Q: The target is a response regulatory domain-containing protein from Caulobacter.

Target sequence: MPERTSPETPDLSGRRVLVVEDDFYLAGDTSRALREAGAEVVGPVPRPGPALEVLAREDLDAAVVDINLGEGPSFALADALKRAGVPFLFVTGYDEALIPQRLSNVAMILKPADKAAILEGVADLWRVPAIK

Starting minibinder: PSREELERVLEEFRKYMEEKGIEISEERLRRIAELLIRAAEKLGIFRNAFIYGYSVLWYIKRNDEENLERYLDFVRREAQ

The two are predicted to dock like this:
């Protein structure tokens, strides 16, 4: 089975990516990284409530979701994204052990997330799973 | 922002406010909309004015003035 070829910088052109993050420096950095790779950033939005409104009204290709949005884990949003068929990844601190088993296969990026980790993680959401 | 663009955003925000039971003065709504449009226009993504609006109005509904102001500061930086 061939090894996946990693591009130097993923091209995210034509993709609409929701960013859900209440740390506004990280939200800004994440948004800029995605835009520089060609994505249209939807948001950022800081809370699950506004994110759910966006999900109901916008066509999204992916989402980058902070697990902890100020009032505890945002698993209701993750469940809604899953039901809507929008691929997503978590940005998380150290305690990913709190993630429900139903979401255990969701890709995770450890904070502080650098530009390369964000871009590759998002690009991986659209790749066909490797043939085993 | 053009008058047409501003009125489109205001109309959507008024509909959303009515749906969610949110009340603010027309003057405050216009100032917010102008800021959000300016930020979205700098990004070249006019639609993002509506997206910012969902967050702003959500904080207003919850009477969360501290986080509202933090979010507005973020949007102001985006508008520059």
């Amino acid at each position: 089975m061939p090894e996946r070829t990693s591009p130097e910088t993923p091209d995210l052109s034509g993709r609409r990516v929701l960013v859900v993050e209440d740390d506004f420096y990280l939200a800004g950095d994440t948004s800029r990284a995605l835009r520089e790779a060609g994505a249209e950033v939807v948001g950022p939005v800081p809370r699950p409530g506004p994110a759910l409104e966006v999900l109901a009204r916008e066509d999204l290709d992916a989402a980058v979701v902070d697990i902890n949005l100020g009032e505890g884990p945002s698993f209701a949003l993750a469940d809604a994204l899953k039901r809507a068929g929008v691929p997503f990844l978590f940005v998380t601190g150290y305690d990913e052990a709190l993630i429900p088993q139903r979401l255990s296969n969701v890709a995770m990026i450890l904070k502080p997330a650098d530009k390369a980790a964000i871009l590759e993680g998002v690009a991986d959401l659209w790749r066909v799973p490797a043939i085993k | 922002p053009s008058r047409e663009e501003l009125e489109r955003v205001l109309e959507e925000f008024r509909k959303y406010m009515e749906e969610k039971g949110i009340e603010i003065s027309e003057e405050r709504l216009r100032r917010i909309a102008e800021l959000l449009i300016r930020a979205a226009e700098k990004l070249g993504i006019f639609r993002n004015a509506f997206i910012y609006g969902y967050s702003v109005l959500w904080y207003i509904k919850r009477n969360d003035e501290e986080n509202l102001e933090r979010y507005l500061d973020f949007v102001r930086r985006e508008a520059q």

A: All structures and binding outcomes here are computed, not measured, and reflect how a predictive model rates each variant's interface.

Q: What comes of changing the binder's I to V at position 45 and W to Y at position 58?

A: Loop residue I45 rests on target E40, and W58 in helix 3 covers target R47, G49 and P50. The variant is predicted to bind better and becomes the running best. Both smaller residues keep their partners except G49, so the contacts don't explain the gain.

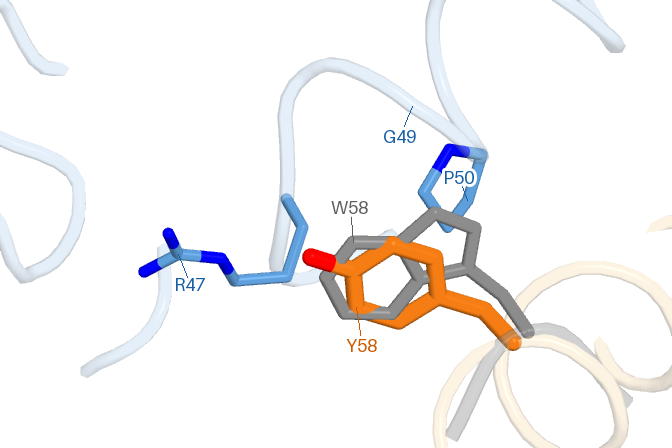
W to Y at position 58, old side chain gray and new orange, with target R47, G49 and P50 in blue. These views use one predicted model apiece and draw its polar contacts as dashes; the text goes by what most predictions agree on, which may be fewer bonds.

Q: What about Y to L at position 71 and F to K at position 74?

A: In helix 4, Y71 touches target F24 and P46 and hydrogen-bonds to the P44 backbone, while F74 meets F24 and P44. The predicted loss is large, with no reliable binding arrangement. This nonpolar patch probably needs one or both aromatic rings.

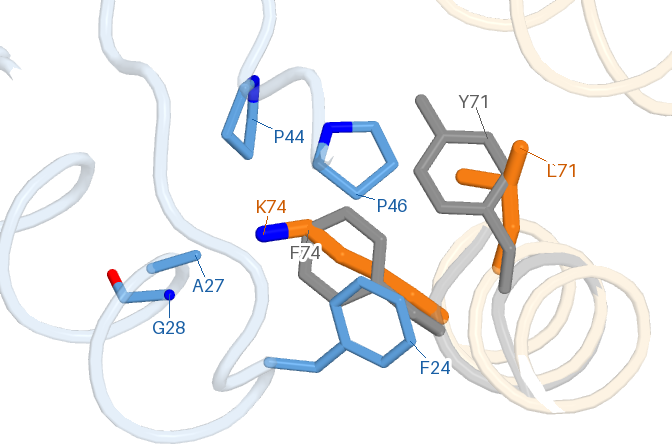
Y to L at position 71 and F to K at position 74, overlaid on the earlier pose, near target F24, P44 and P46.

Q: And L to W at position 43 with Y to H at position 54?

A: L43 in helix 2 touches target R35. Y54 in helix 3 spans target P50, E53, V54 and R57, hydrogen-bonding to R57. This variant is far inferior by the score. W43 still meets R35, but H54 reaches only E53 and R57, without the hydrogen bond, which may explain the loss. Binder N48 also switches backbone partners, from target G43 to V41.

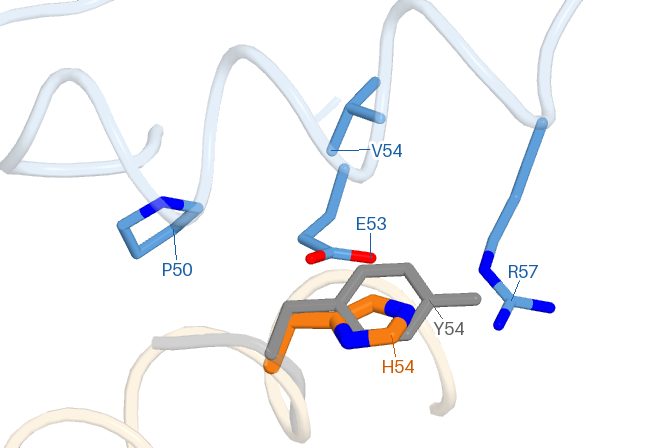
Y to H at position 54, beside target P50, E53, V54 and R57.

Q: How do Y to W at position 52 and R to K at position 70 fare?

A: Y52 in helix 3 grazes target G43, and R70 in helix 4 leans on target F24. The pair is predicted to be neutral and is not kept. W52 lies against G43 and hydrogen-bonds to its backbone, K70 retains F24, and binder F74 gains target A27 and G28, all without net predicted benefit.

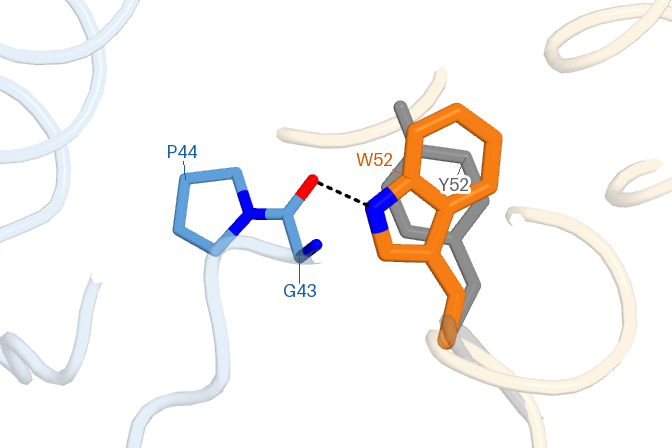
Y to W at position 52, beside target G43 and P44.

Q: What about E to W at position 19 and R to F at position 70?

A: E19 in helix 1 only brushes target R57, while R70 contacts target F24. The changes are predicted to destabilize the complex greatly, leaving the binder's placement uncertain. Either site may accommodate a flexible polar chain more easily than a bulky ring.

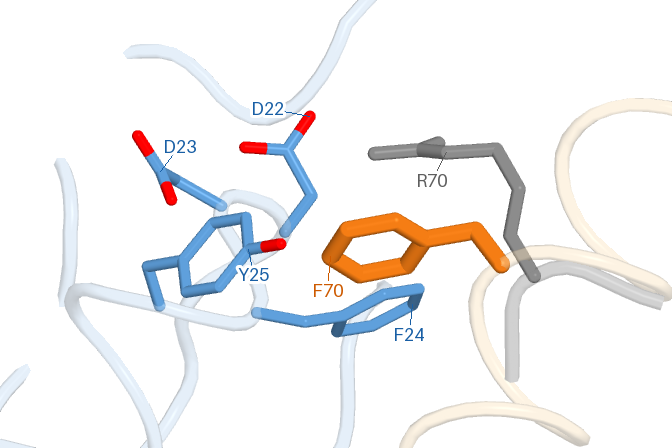
R to F at position 70, overlaid on the earlier pose, near target D22, D23, F24 and Y25.

Q: And Y to T at position 52 with Y to W at position 71?

A: Y52 skims target G43, and Y71 engages target F24, P46 and the P44 backbone. The variant is predicted to bind much worse and has no dependable pose. Tryptophan may not fit tyrosine's niche, or threonine may weaken helix 3.

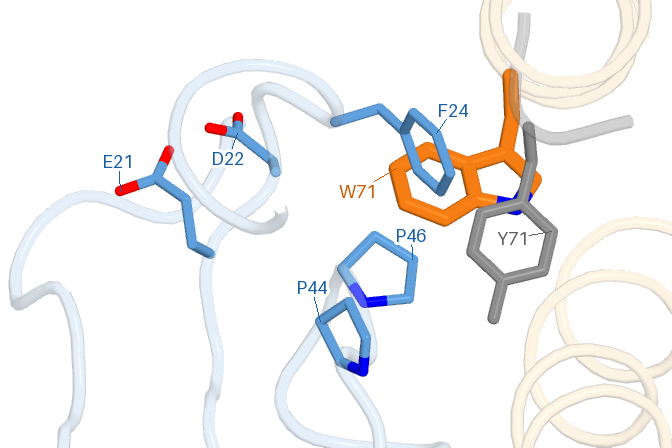
Y to W at position 71, near target F24, P44 and P46.

Q: What follows from Y to W at position 54 and E to I at position 78?

A: Y54 covers target P50, E53, V54 and R57, while E78 in helix 4 scarcely reaches target R35. A large loss is predicted. W54 holds only E53 and R57, I78 has no steady partner, and target F24 trades binder R70 and Y71 for R77. The larger ring may shift how the binder sits.

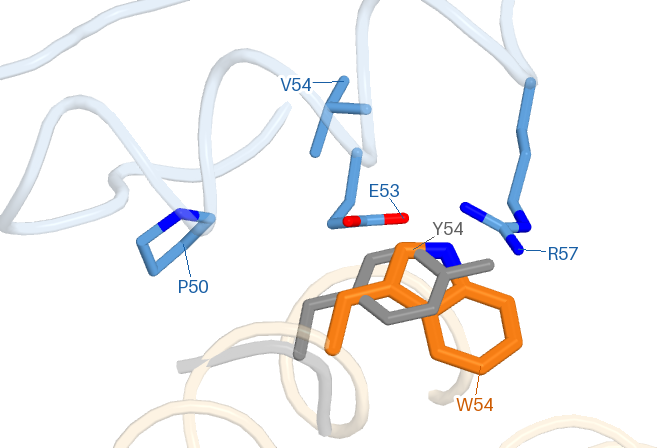
Y to W at position 54, beside target P50, E53, V54 and R57.

Q: How about Y to L at position 16 and Y to K at position 54?

A: Y16 in helix 1 touches target E53, part of the patch under Y54. The pair is predicted to be strongly deleterious, and no clear arrangement emerges. Lysine could pair with E53, but that probably cannot replace the lost ring packing.

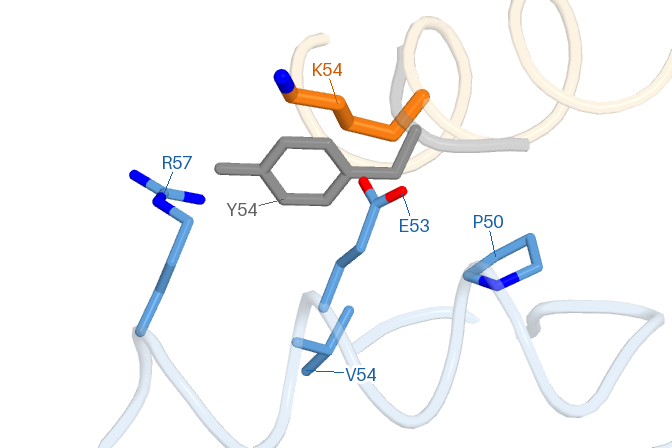
Y to K at position 54, beside target P50, E53, V54 and R57.

Q: And K to R at position 15 with I to V at position 51?

A: K15 in helix 1 has no steady target partner, while I51 in helix 3 sits against target V42, V54 and E58. This is a predicted gain, and both changes join the running best. V51 keeps those partners and R15 adds none. Binder N48 gains a hydrogen bond to the target's V41 backbone, and binder F74 reaches target A27 and G28. The smaller valine may let the binder settle closer.

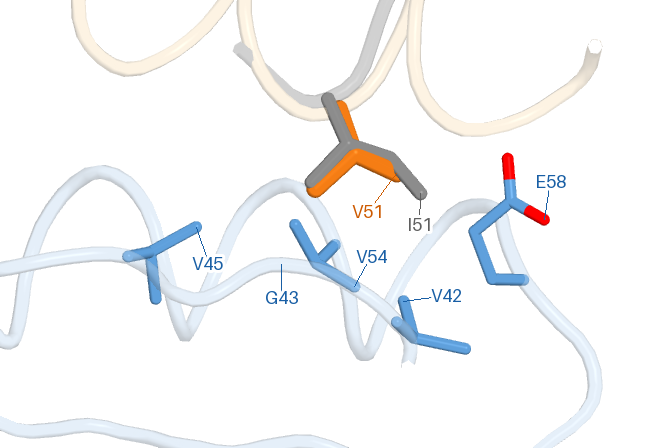
I to V at position 51, near target V42, V54 and E58.

Q: What about Y to R at both positions 58 and 59?

A: In helix 3, Y58 touches target R47 and P50, and Y59 touches target P46 and R47. The variant is predicted to bind far worse, with no trustworthy pose. The arginines remove ring packing and plausibly repel target R47.

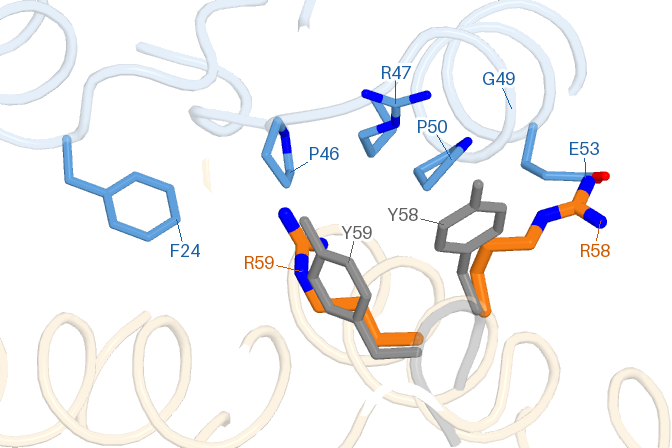
Y to R at positions 58 and 59, overlaid on the earlier pose, near target P46, R47 and P50.

Q: How do K to G at position 20 and F to W at position 74 fare?

A: K20 in helix 1 forms a salt bridge with target E53, and F74 covers target F24, A27, G28 and P44. The result is greatly inferior by the score. G20 loses the bridge and W74 retains only P44. Binder V51 also loses target E58, and binder E78 its bridge to target R32. Tryptophan may be too bulky, and glycine may loosen its helix.

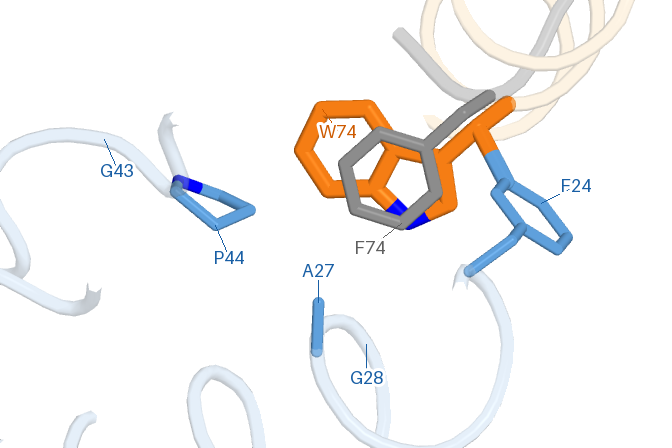
F to W at position 74, near target F24, A27, G28 and P44.

Q: And Y to H at position 58 with E to R at position 78?

A: Y58 rests on target R47 and P50, and E78 now forms salt bridges with target R32 and R35. The changes are predicted to destabilize the complex severely, and the new contacts are uncertain. Repulsion from R32 and R35 is a likely cause, though histidine may contribute.

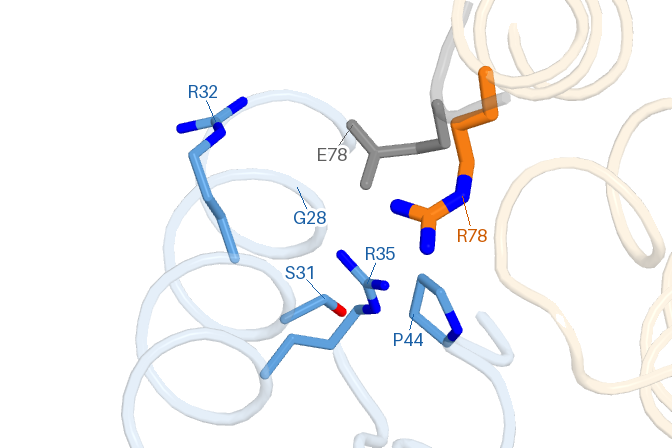
E to R at position 78, near target R32 and R35.

Q: What comes of Y to Q at position 52 and Y to D at position 54?

A: Y52 grazes target G43, and Y54 now lies across target P50, E53 and R57. The predicted loss is large, with no reliable placement. Aspartate offers little packing surface and may repel E53.

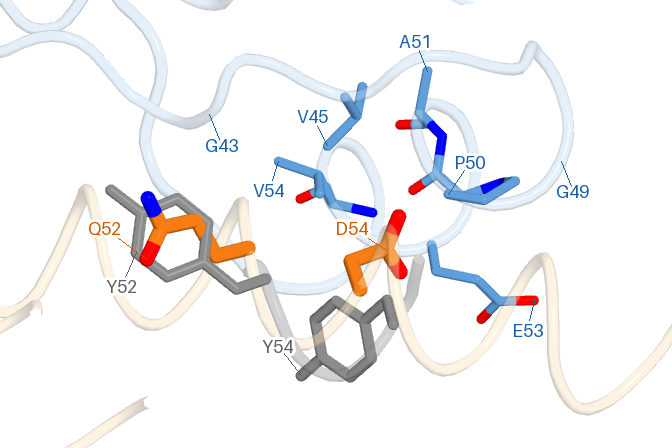
Y to Q at position 52 and Y to D at position 54, overlaid on the earlier pose, near target G43, P50 and E53.

Q: What about R to E at position 8 and V to I at position 51?

A: R8 in helix 1 makes no lasting target contact, while V51 meets target V42, V54 and E58. The pair is predicted to be deleterious. I51 has the same partners, so the contacts offer no explanation. Both comparisons at position 51 favor valine, though neither isolates it.

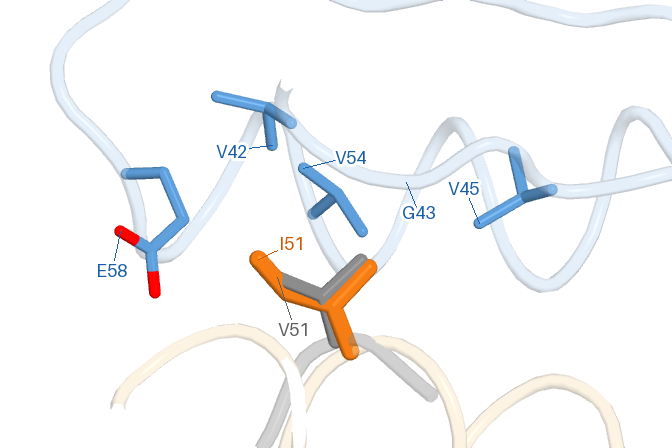
V to I at position 51, near target V42, V54 and E58.

Q: And Y to A at position 59 with R to K at position 70?

A: Y59 lies against target P46 and R47, and R70 against target F24. The variant is predicted to bind much worse and cannot be placed with confidence. Since K70 is tolerated alongside W52, losing the Y59 ring is the likelier cause.

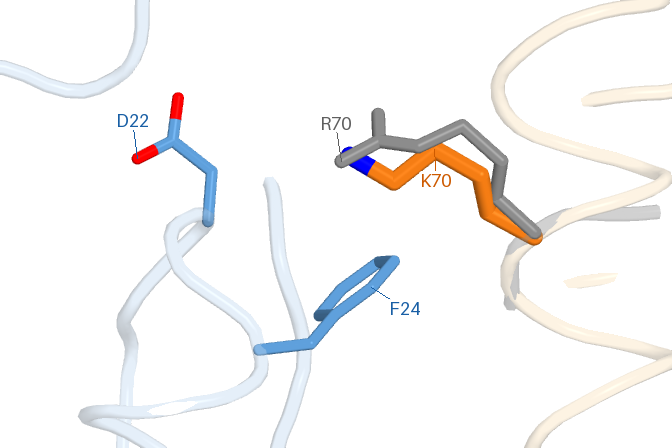
R to K at position 70, overlaid on the earlier pose, near target D22 and F24.

Q: How about I to V at position 22 and Y to W at position 52?

A: Loop residue I22 has no steady target partner, and Y52 only brushes target G43. The changes are predicted to stabilize the complex, and both are kept. V22 still lacks a partner, while W52 presses on G43 and hydrogen-bonds to its backbone. That bond plausibly helps, but W52 paired with K70 is predicted to be neutral, so the accompanying change or the altered background may matter.

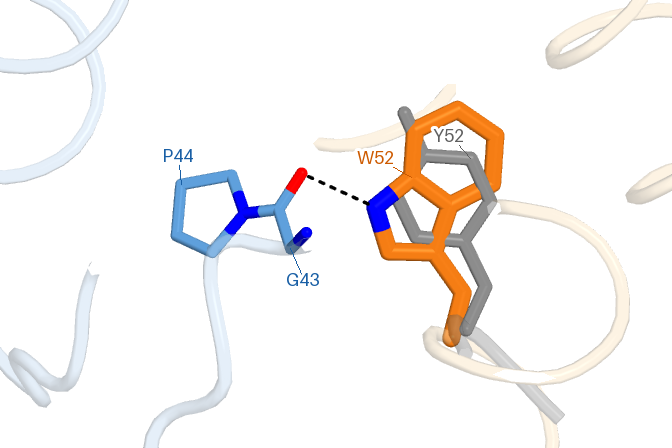
Y to W at position 52, beside target G43 and P44.

Q: Which design is best overall?

A: That last variant, carrying R15, V22, V45, V51, W52 and Y58, has a confidently modelled interface and is predicted to bind far better than the start.

Its sequence: PSREELERVLEEFRRYMEEKGVEISEERLRRIAELLIRAAEKLGVFRNAFVWGYSVLYYIKRNDEENLERYLDFVRREAQ

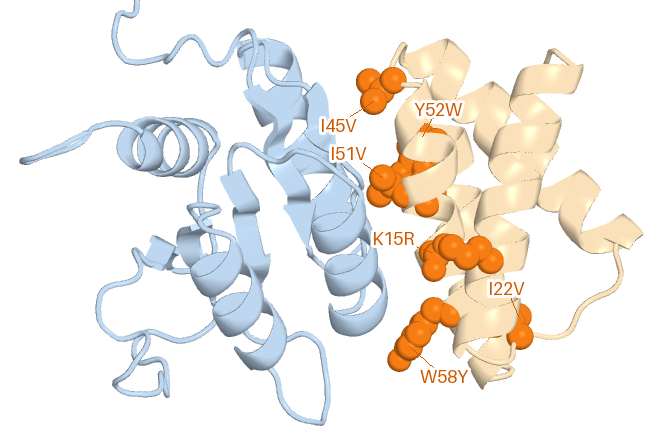
The whole final complex, target pale blue and binder pale orange, with side chains that differ from the start as orange spheres.

Q: What does this target want from a binder?

A: The predictions favor an aromatic face on binder helices 3 and 4, though paired changes leave individual contributions uncertain. Y54, Y58 and Y59 cover the target from P46 to R57, while Y71 and F74 gather around target F24 and P44. Binder N48, W52 and Y71 supply hydrogen bonds to the target's backbone, and a compact valine appears to suit position 51. Complementary charges surround this core, with binder K20, R47 and E78 meeting target E53, E58 and the R32 and R35 pair, respectively.

The predictions disfavor replacing the central rings with small or charged residues, enlarging positions 54, 71 or 74 to tryptophan, and placing arginine opposite the target's own arginines.